# Nanobody substitutions against a RelE/ParE family toxin

A helical glutamate stood out in the target site, its acidic side chain lying beside nonpolar strand residues and met by the nanobody's CDR1. Elsewhere in the site, arginines faced CDR2 and CDR3. The target was a type II toxin-antitoxin system RelE/ParE family toxin from Micrococcaceae. All structures were predicted, and every outcome came from scoring their interfaces rather than from measurement.

Target sequence: MSYAVQLAPAAVRQLRKLPPDPRRRIQAAIELLAETPRAPGAKKLTGSSGDWRVRTGDYRIIYEIRDAQLIVLVVAMGHRRDIYQH

Starting nanobody: DVQLVESGGGLVQAGGSLRLSCAASGFLLFLYVNYWGRQAPGKGREWVSGIDMDETDTAYASSVKGRFTISRDNAKNTLYLQMNNLKPEDTALYYCAKSEGLELRENPPEEDLYWGQGTQVTVSS

A model of the two together, with the target as the first chain:
């Protein structure tokens, strides 16, 4: 059973700013989350509200899995250096 | 595999309406800008309409503005074109497209576009 994928507004803006090659890889990674939100390589992040992470090259996608609604909500994405800047 | 399958074409009288569908598989439409285009016999393919990734913006060729409405159902992964007040000049093979481009554009570059197979619309006078 596949999940519906949604992007938070910040994630939409981040996707639009990506260079073409990383953007294509991130789009493909997001499309796989619809089928398998807990695939090999997905990591549940500790110390947050249950967010998950997948990687594609030097880029990362941060998302929530809402099993009751069958929703994957992508909350952020970007280069690993940018994601850790706070 | 990426696939776009258009349907809903047919023969209709001038002034009539048709609703075209474009079912996508192998990718999620809403992650991309989507377009409709058409090709009349003996002519090049022309842009008809487009819709932004998050549905906040739409665009239309001047020849169809006010008569055609683009929409998308993200749950069904399907793009639509509602065509009202059809004219013989609208007779064409209609295609949907996935765009690699970043923004919704009028007359998007062909190099950004992946087109489906097309559905025939014929408008009789």
């Amino acid at each position: 059973m596949s999940y519906a994928v949604q992007l938070a507004p910040a994630a939409v803006r981040q996707l639009r700013k990506l260079p073409p090659d990383p953007r294509r890889r991130i789009q493909a990674a997001i499309e796989l989350l619809a089928e398998t939100p807990r695939a090999p390589g997905a990591k549940k992040l500790t110390g947050s509200s249950g967010d998950w992470r997948v990687r594609t090259g030097d880029y990362r996608i941060i998302y929530e899995i809402r099993d009751a609604q069958l929703i994957v909500l992508v909350v952020a994405m970007g280069h690993r250096r940018d994601i850790y800047q706070h | 595999d990426v696939q776009l399958v258009e349907s809903g074409g047919g023969l209709v009288q001038a002034g009539g309406s048709l609703r075209l569908s474009c079912a996508a598989s192998g990718f999620l439409l809403f992650l991309y800008v989507n377009y409709w285009g058409r090709q009349a016999p003996g002519k090049g393919r022309e842009w008809v309409s487009g819709i932004d990734m998050d549905e906040t913006d739409t665009a239309y060729a001047s020849s169809v503005k006010g008569r055609f409405t683009i929409s998308r159902d993200n749950a069904k992964n399907t793009l639509y074109l509602q065509m009202n007040n059809l004219k013989p000049e609208d007779t064409a093979l209609y295609y949907c497209a996935k765009s690699e481009g970043l923004e919704l554009r009028e007359n998007p570059p062909e190099e950004d576009l992946y087109w489906g197979q097309g559905t025939q619309v014929t408008v009789s006078s």

Numbering ran sequentially along each chain, with no antibody scheme. The glutamate, target E31, initially contacted binder L28, L31 and Y32. Each trial made substitutions in the parent, meaning the best binder so far, and was compared with it.

## CDR2, CDR3 and the target arginines

Trial 1 made D52L+M53E in CDR2, where D52 formed a salt bridge with target R16 and M53 rested against the same arginine. Predicted binding was greatly reduced, and the starting design remained the parent. The variant could not be placed reliably on the target. Moving the acid along by one position may have broken the charge pairing, though neither substitution was tested alone.

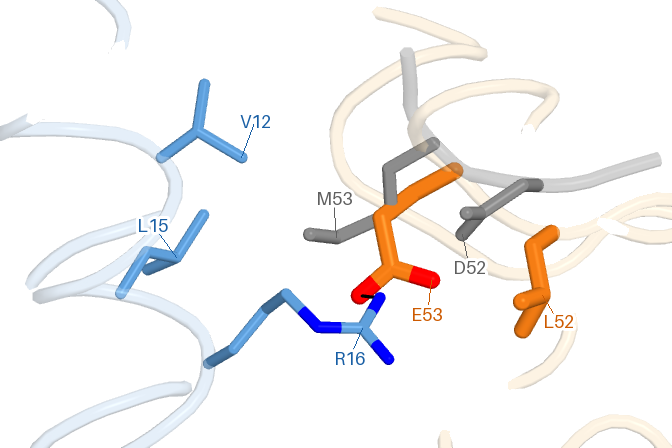
D52L+M53E near target V12, L15 and R16, with old side chains in gray, new ones in orange and target residues in blue. The close-ups each come from a single predicted structure, whose polar contacts are dashed; the description keeps to bonds found in a majority of the models.

Trial 2 made S99G at a CDR3 position with no consistent target contact. The variant scored above the parent and replaced it. Glycine made no steady contact either, but binder L102 gained packing against target L15 and R16. A more flexible backbone may have let the loop settle differently in this background.

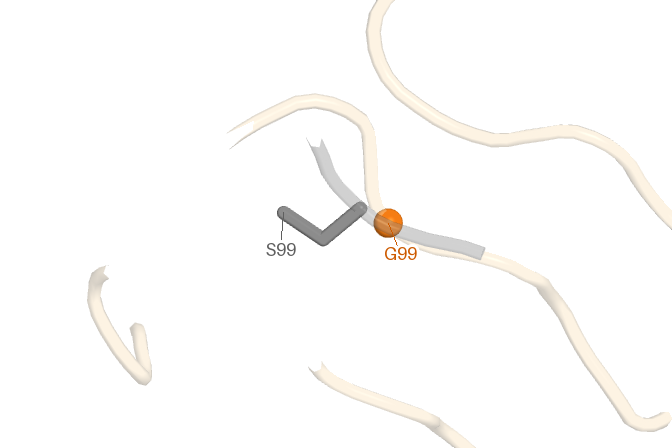
S99G in CDR3, with no target residue near enough to draw.

Trial 3 combined D52S+L102E. Binder D52 had paired with target R16, while L102 lay against target L15, R16 and R23. The pair was predicted to be damaging and was dropped. S52 had no stable partner, and E102 formed a salt bridge with target R23 but no longer reached L15 or R16. The new charge pair apparently did not repay the combined loss of the old one and the leucine's packing.

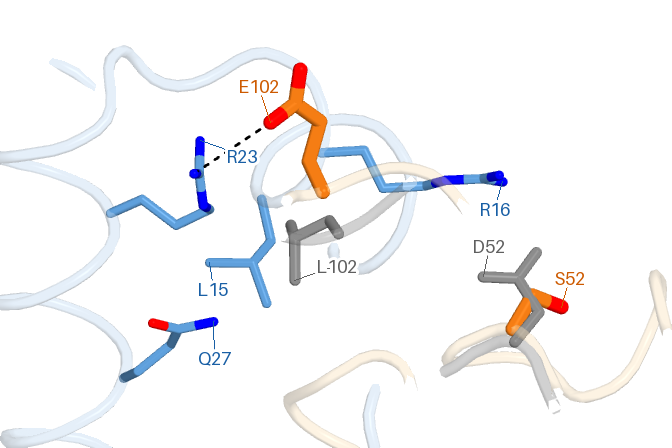
D52S+L102E with target L15, R16, R23 and Q27.

## CDR1 and CDR3 along the strand and helices

Trial 4 introduced Y32S+G101W. Binder Y32 lay against target Q27 and E31 and hydrogen-bonded to the latter, while G101 only grazed target R23. The variant scored far below the parent, and its model gave no dependable binding arrangement. Removing the aromatic ring, crowding CDR3 with tryptophan, or both could have been responsible.

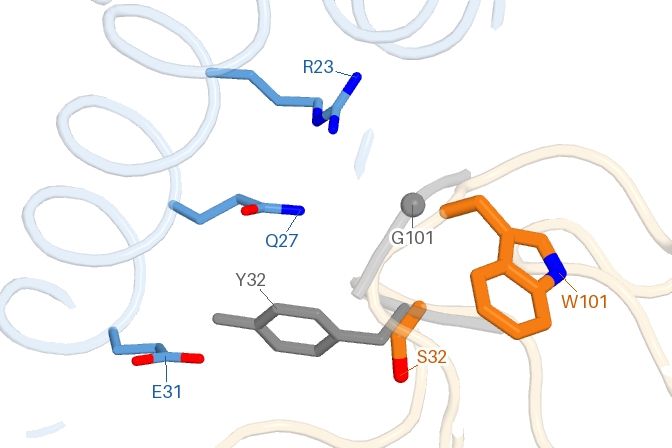
Y32S+G101W with target R23, Q27 and E31.

Trial 5 made F30S in CDR1, where the phenylalanine covered target strand residues V5 and L7. Predicted binding was reduced, so the parent kept F30. Serine hydrogen-bonded to the backbone of target V5, and binder E103 gained a salt bridge with target R16. However, the hydrogen bonds from binder Y32 to target E31 and from the binder E100 backbone to target R23 disappeared. The cost may have come from this wider rearrangement as much as from the missing ring.

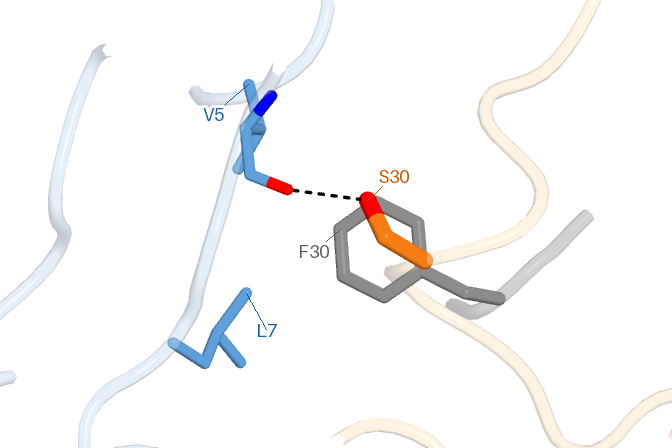
F30S beside target V5 and L7.

Trial 6 paired Y32R+L102F, replacing the tyrosine at target Q27 and E31 and the leucine at target L15, R16 and R23. The result was inferior by the score and was set aside. R32 formed a salt bridge with target E31, and F102 kept the leucine's partners while adding target Q27. These plausible contacts did not explain the decline.

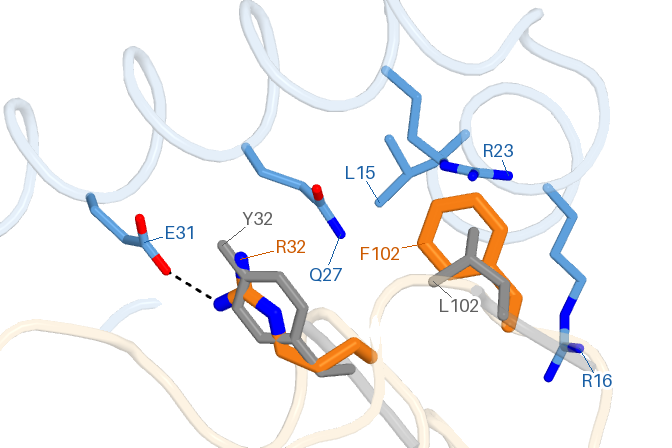
Y32R+L102F with target L15, R16, R23, Q27 and E31.

Trial 7 tested L28F. The binder leucine sat against target V5 and E31 and made a backbone hydrogen bond to E31. The substitution was predicted to diminish binding sharply. Phenylalanine preserved those interactions and also reached target A34, so no lost contact accounted for the result. A rigid ring may have fitted this spot less well than a branched aliphatic chain.

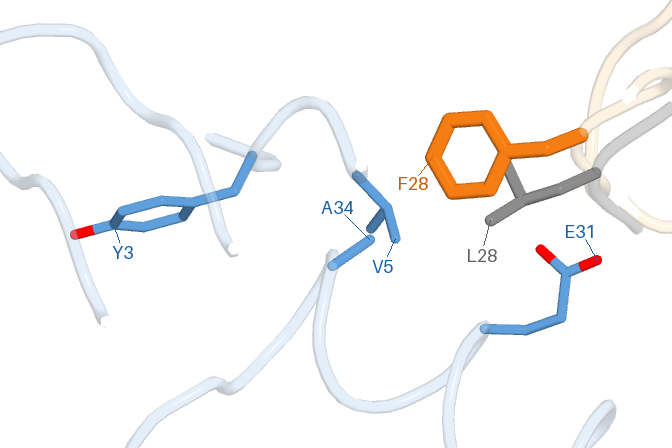
L28F among target Y3, V5, E31 and A34.

## The helical face from target R23 to E31

Trial 8 made G101N in CDR3, where glycine had only brushed target R23. Predicted binding was improved, and N101 joined G99 in the parent. Asparagine had no persistent target contact, leaving the gain without a direct explanation. An effect on loop shape was one possibility.

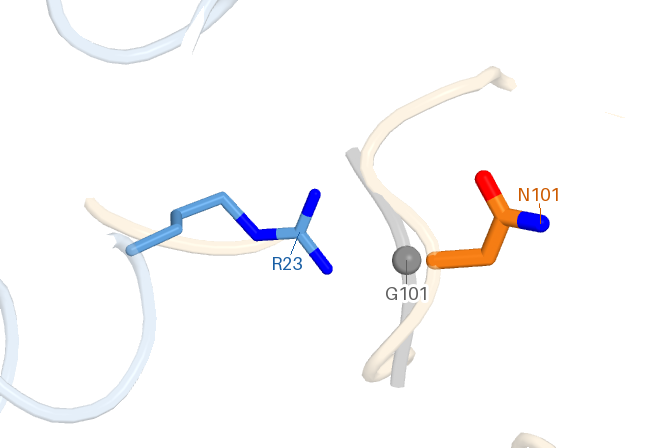
G101N near target R23.

Trial 9 made E100Q at the neighboring binder position, whose backbone hydrogen-bonded to target R23. The variant scored below the parent and was not kept. Glutamine lacked that bond and made only marginal contact with target R23 and R24. Because the two side chains are similar in size, the result suggested that negative charge helped hold the loop near these arginines.

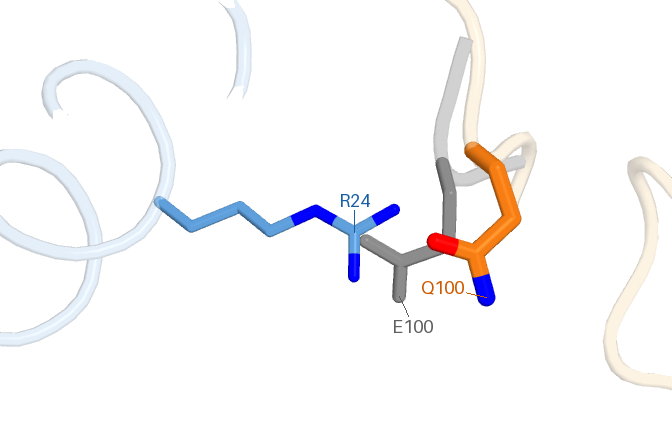
E100Q near target R24.

Trial 10 tested Y32K alone, removing the tyrosine that leaned on target Q27 and hydrogen-bonded to target E31. It was predicted to be severely damaging, and no reliable complex emerged. Although lysine can pair with glutamate, its flexible chain probably could not replace the ring's broad packing surface.

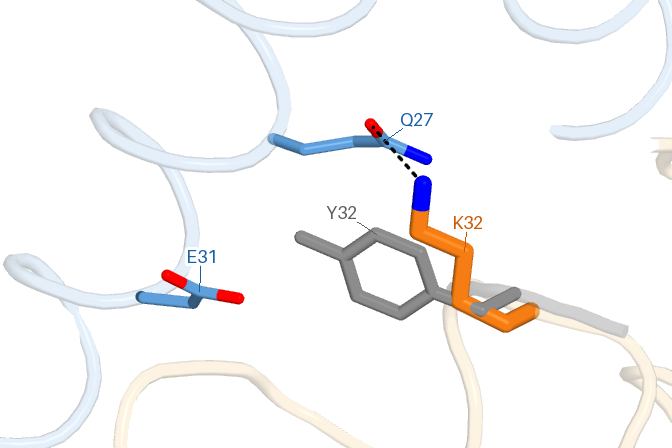
Y32K with target Q27 and E31.

## CDR1 at the strand and CDR3 at the arginines

Trial 11 combined F30S+G99S, removing the ring from target V5 and L7 and restoring serine at a binder position without steady contact. The combination was predicted to boost binding and became the parent. S30 again hydrogen-bonded to the backbone of target V5. Binder E103 gained packing and a salt bridge with target R16, while binder Y32 lost its hydrogen bond to target E31. F30S had scored below its parent alongside G99 and G101, but here it accompanied S99 and N101. Its effect may therefore have depended on CDR3, although neither substitution could be credited separately.

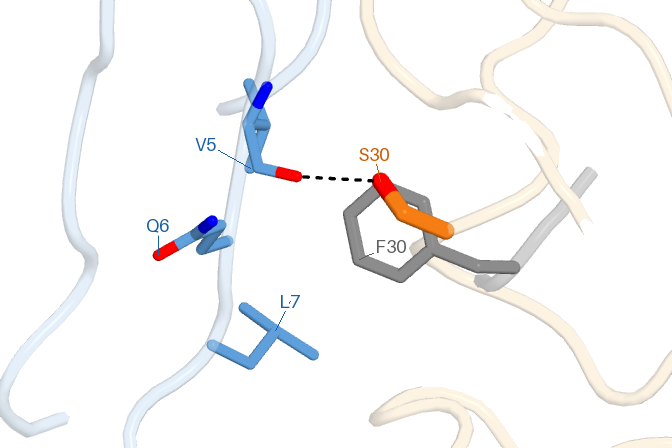
F30S beside target V5, Q6 and L7.

Trial 12 isolated L102F. The leucine nestled against target L15, R16 and R23, with a backbone hydrogen bond to R16. The variant was far inferior by the score. Phenylalanine kept that bond and touched target R23 and Q27, but gave up packing with L15 and R16. Binder L28 and E100 also lost their backbone hydrogen bonds to the target, suggesting that in this parent the larger ring disturbed both loops.

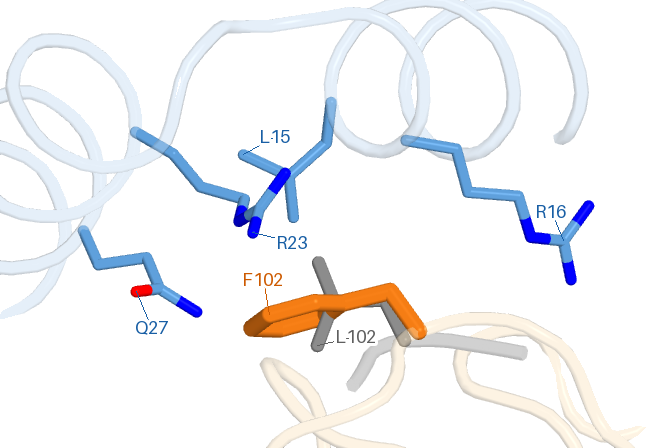
L102F with target L15, R16, R23 and Q27.

Trial 13 made E100M. In this parent, the glutamate formed a salt bridge with target R24 as well as its backbone hydrogen bond to target R23. Predicted binding was reduced, and E100 stayed. Methionine made neither interaction and only skimmed R23. As with glutamine, a neutral side chain seemed less suited to this basic patch.

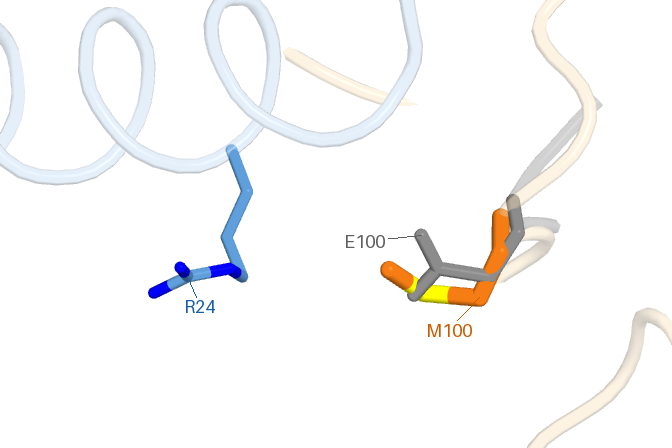
E100M near target R24.

## The loops around target V5, V12 and R16

Trial 14 introduced F27Y+L28H in CDR1. F27 had scarcely reached target E31, whereas L28 contacted both target V5 and E31. The pair scored far below the parent. Histidine retained those partners, touched target A4, and added hydrogen bonds to target E31 and the backbone of target Y3. Binder Y27 remained peripheral, and binder E103 lost its salt bridge with target R16. A poor fit for rings at position 28 would agree with L28F, but the tyrosine's share was unknown.

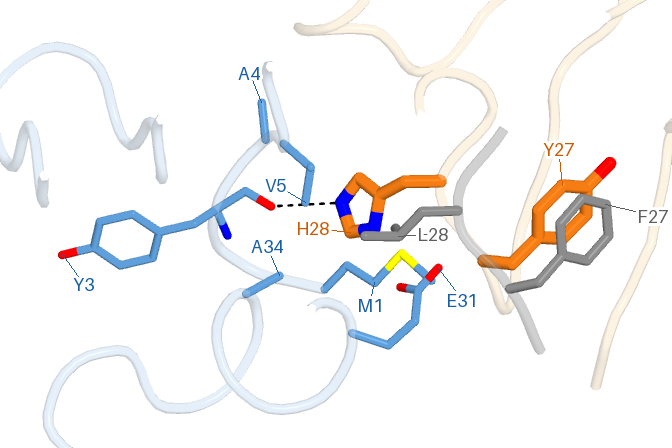
F27Y+L28H with target M1, Y3, A4, V5, E31 and A34.

Trial 15 made M53L in CDR2, where methionine lightly touched target L7, V12, L15 and R16. The substitution was predicted to be tolerated, with no clear advantage, and the parent was retained. Leucine settled against target V12, while binder E103 lost its contacts with target R16. The gain and loss may have roughly cancelled.

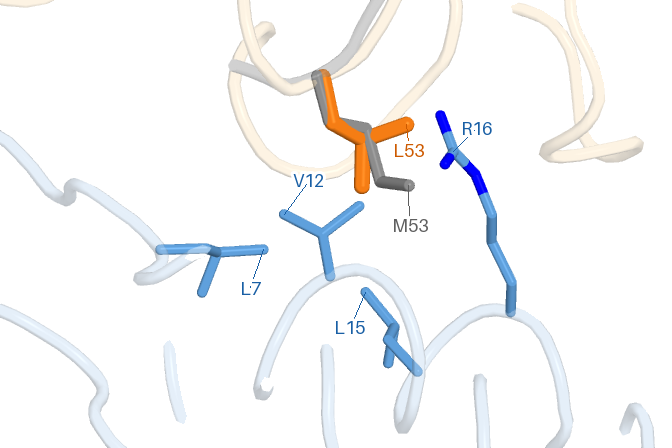
M53L among target L7, V12, L15 and R16.

Trial 16 combined F27R+L102W, changing a binder residue at the fringe of target E31 and the leucine seated against target L15, R16 and R23. Predicted binding was strongly reduced, and the nanobody had no trustworthy placement. Excess bulk at position 102 would be consistent with L102F, although the new arginine could also have contributed.

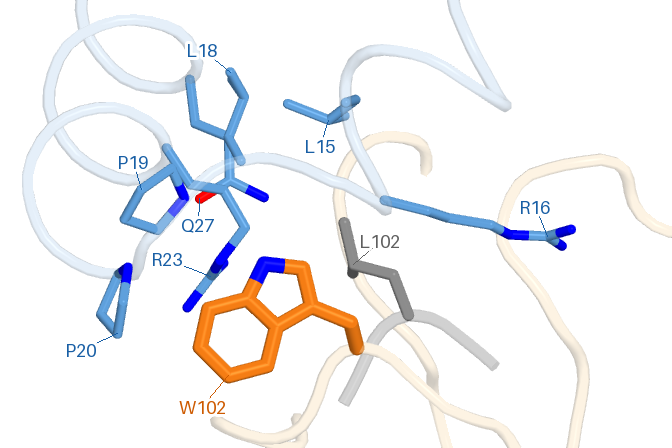
L102W with target L15, R16, L18, P19, P20, R23 and Q27.

Trial 17 made S30L, replacing the serine that hydrogen-bonded to the backbone of target V5. Predicted binding was essentially unchanged, and S30 was kept. Leucine made nonpolar contact with V5 instead, and binder E103 disengaged from target R16. In this background, packing appeared to serve about as well as the polar arrangement.

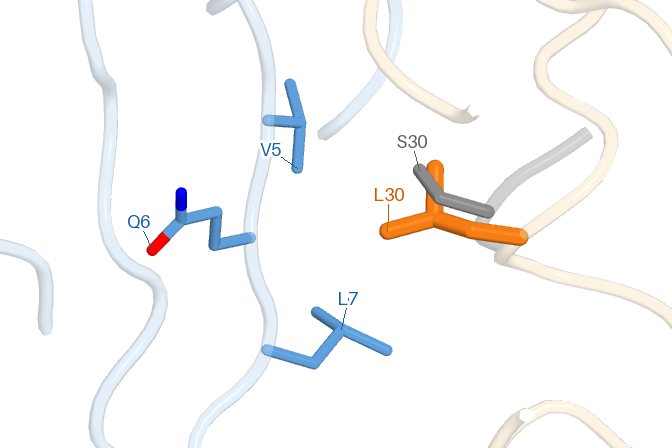
S30L beside target V5, Q6 and L7.

## The whole interface

The best design overall came from trial 11 and scored far above the start. It differed from the start by F30S+G101N, since position 99 had returned to serine, and its interface was modelled with confidence.

Final nanobody: DVQLVESGGGLVQAGGSLRLSCAASGFLLSLYVNYWGRQAPGKGREWVSGIDMDETDTAYASSVKGRFTISRDNAKNTLYLQMNNLKPEDTALYYCAKSENLELRENPPEEDLYWGQGTQVTVSS

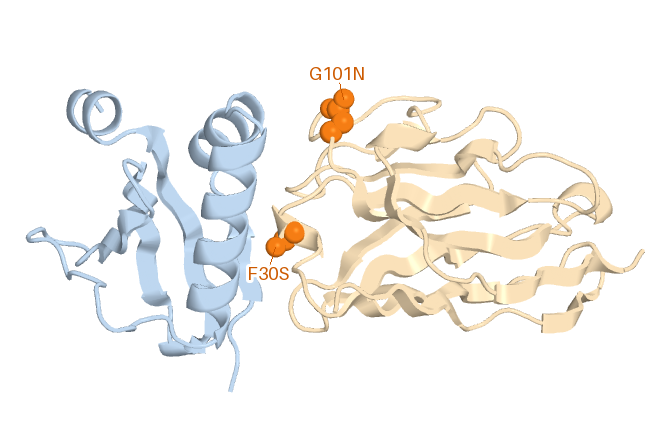
The final complex, with the target in pale blue, the binder in pale orange and the F30S+G101N side chains as orange spheres.

In CDR1, the predictions favored leucine at position 28 against target V5 and E31, and tyrosine at 32 against target Q27, even without its hydrogen bond to E31. Binder L31 contacted target L7, Q27, I30 and E31 but was never varied. With the final CDR3, position 30 accepted either serine bonding to the target strand or leucine packing against it. In CDR2, methionine and leucine served similarly at 53, and the unvaried D54 ended up against target V12. Both variants lacking binder D52 scored lower, though each carried another substitution.

In CDR3, the predictions favored glutamate at 100 beside target R23 and R24, asparagine over glycine at 101, and leucine at 102 against target L15, R16 and R23. Binder E103 paired with target R16, although some variants lost that bridge at no clear cost. The changes to avoid were rings at binder positions 28 and 102, neutral replacements at 100, and lysine in place of the tyrosine at 32. Overall, the models favored moderately sized aliphatic side chains at the main packing sites and an acid beside the arginines, and additional contacts alone were a poor guide to predicted binding.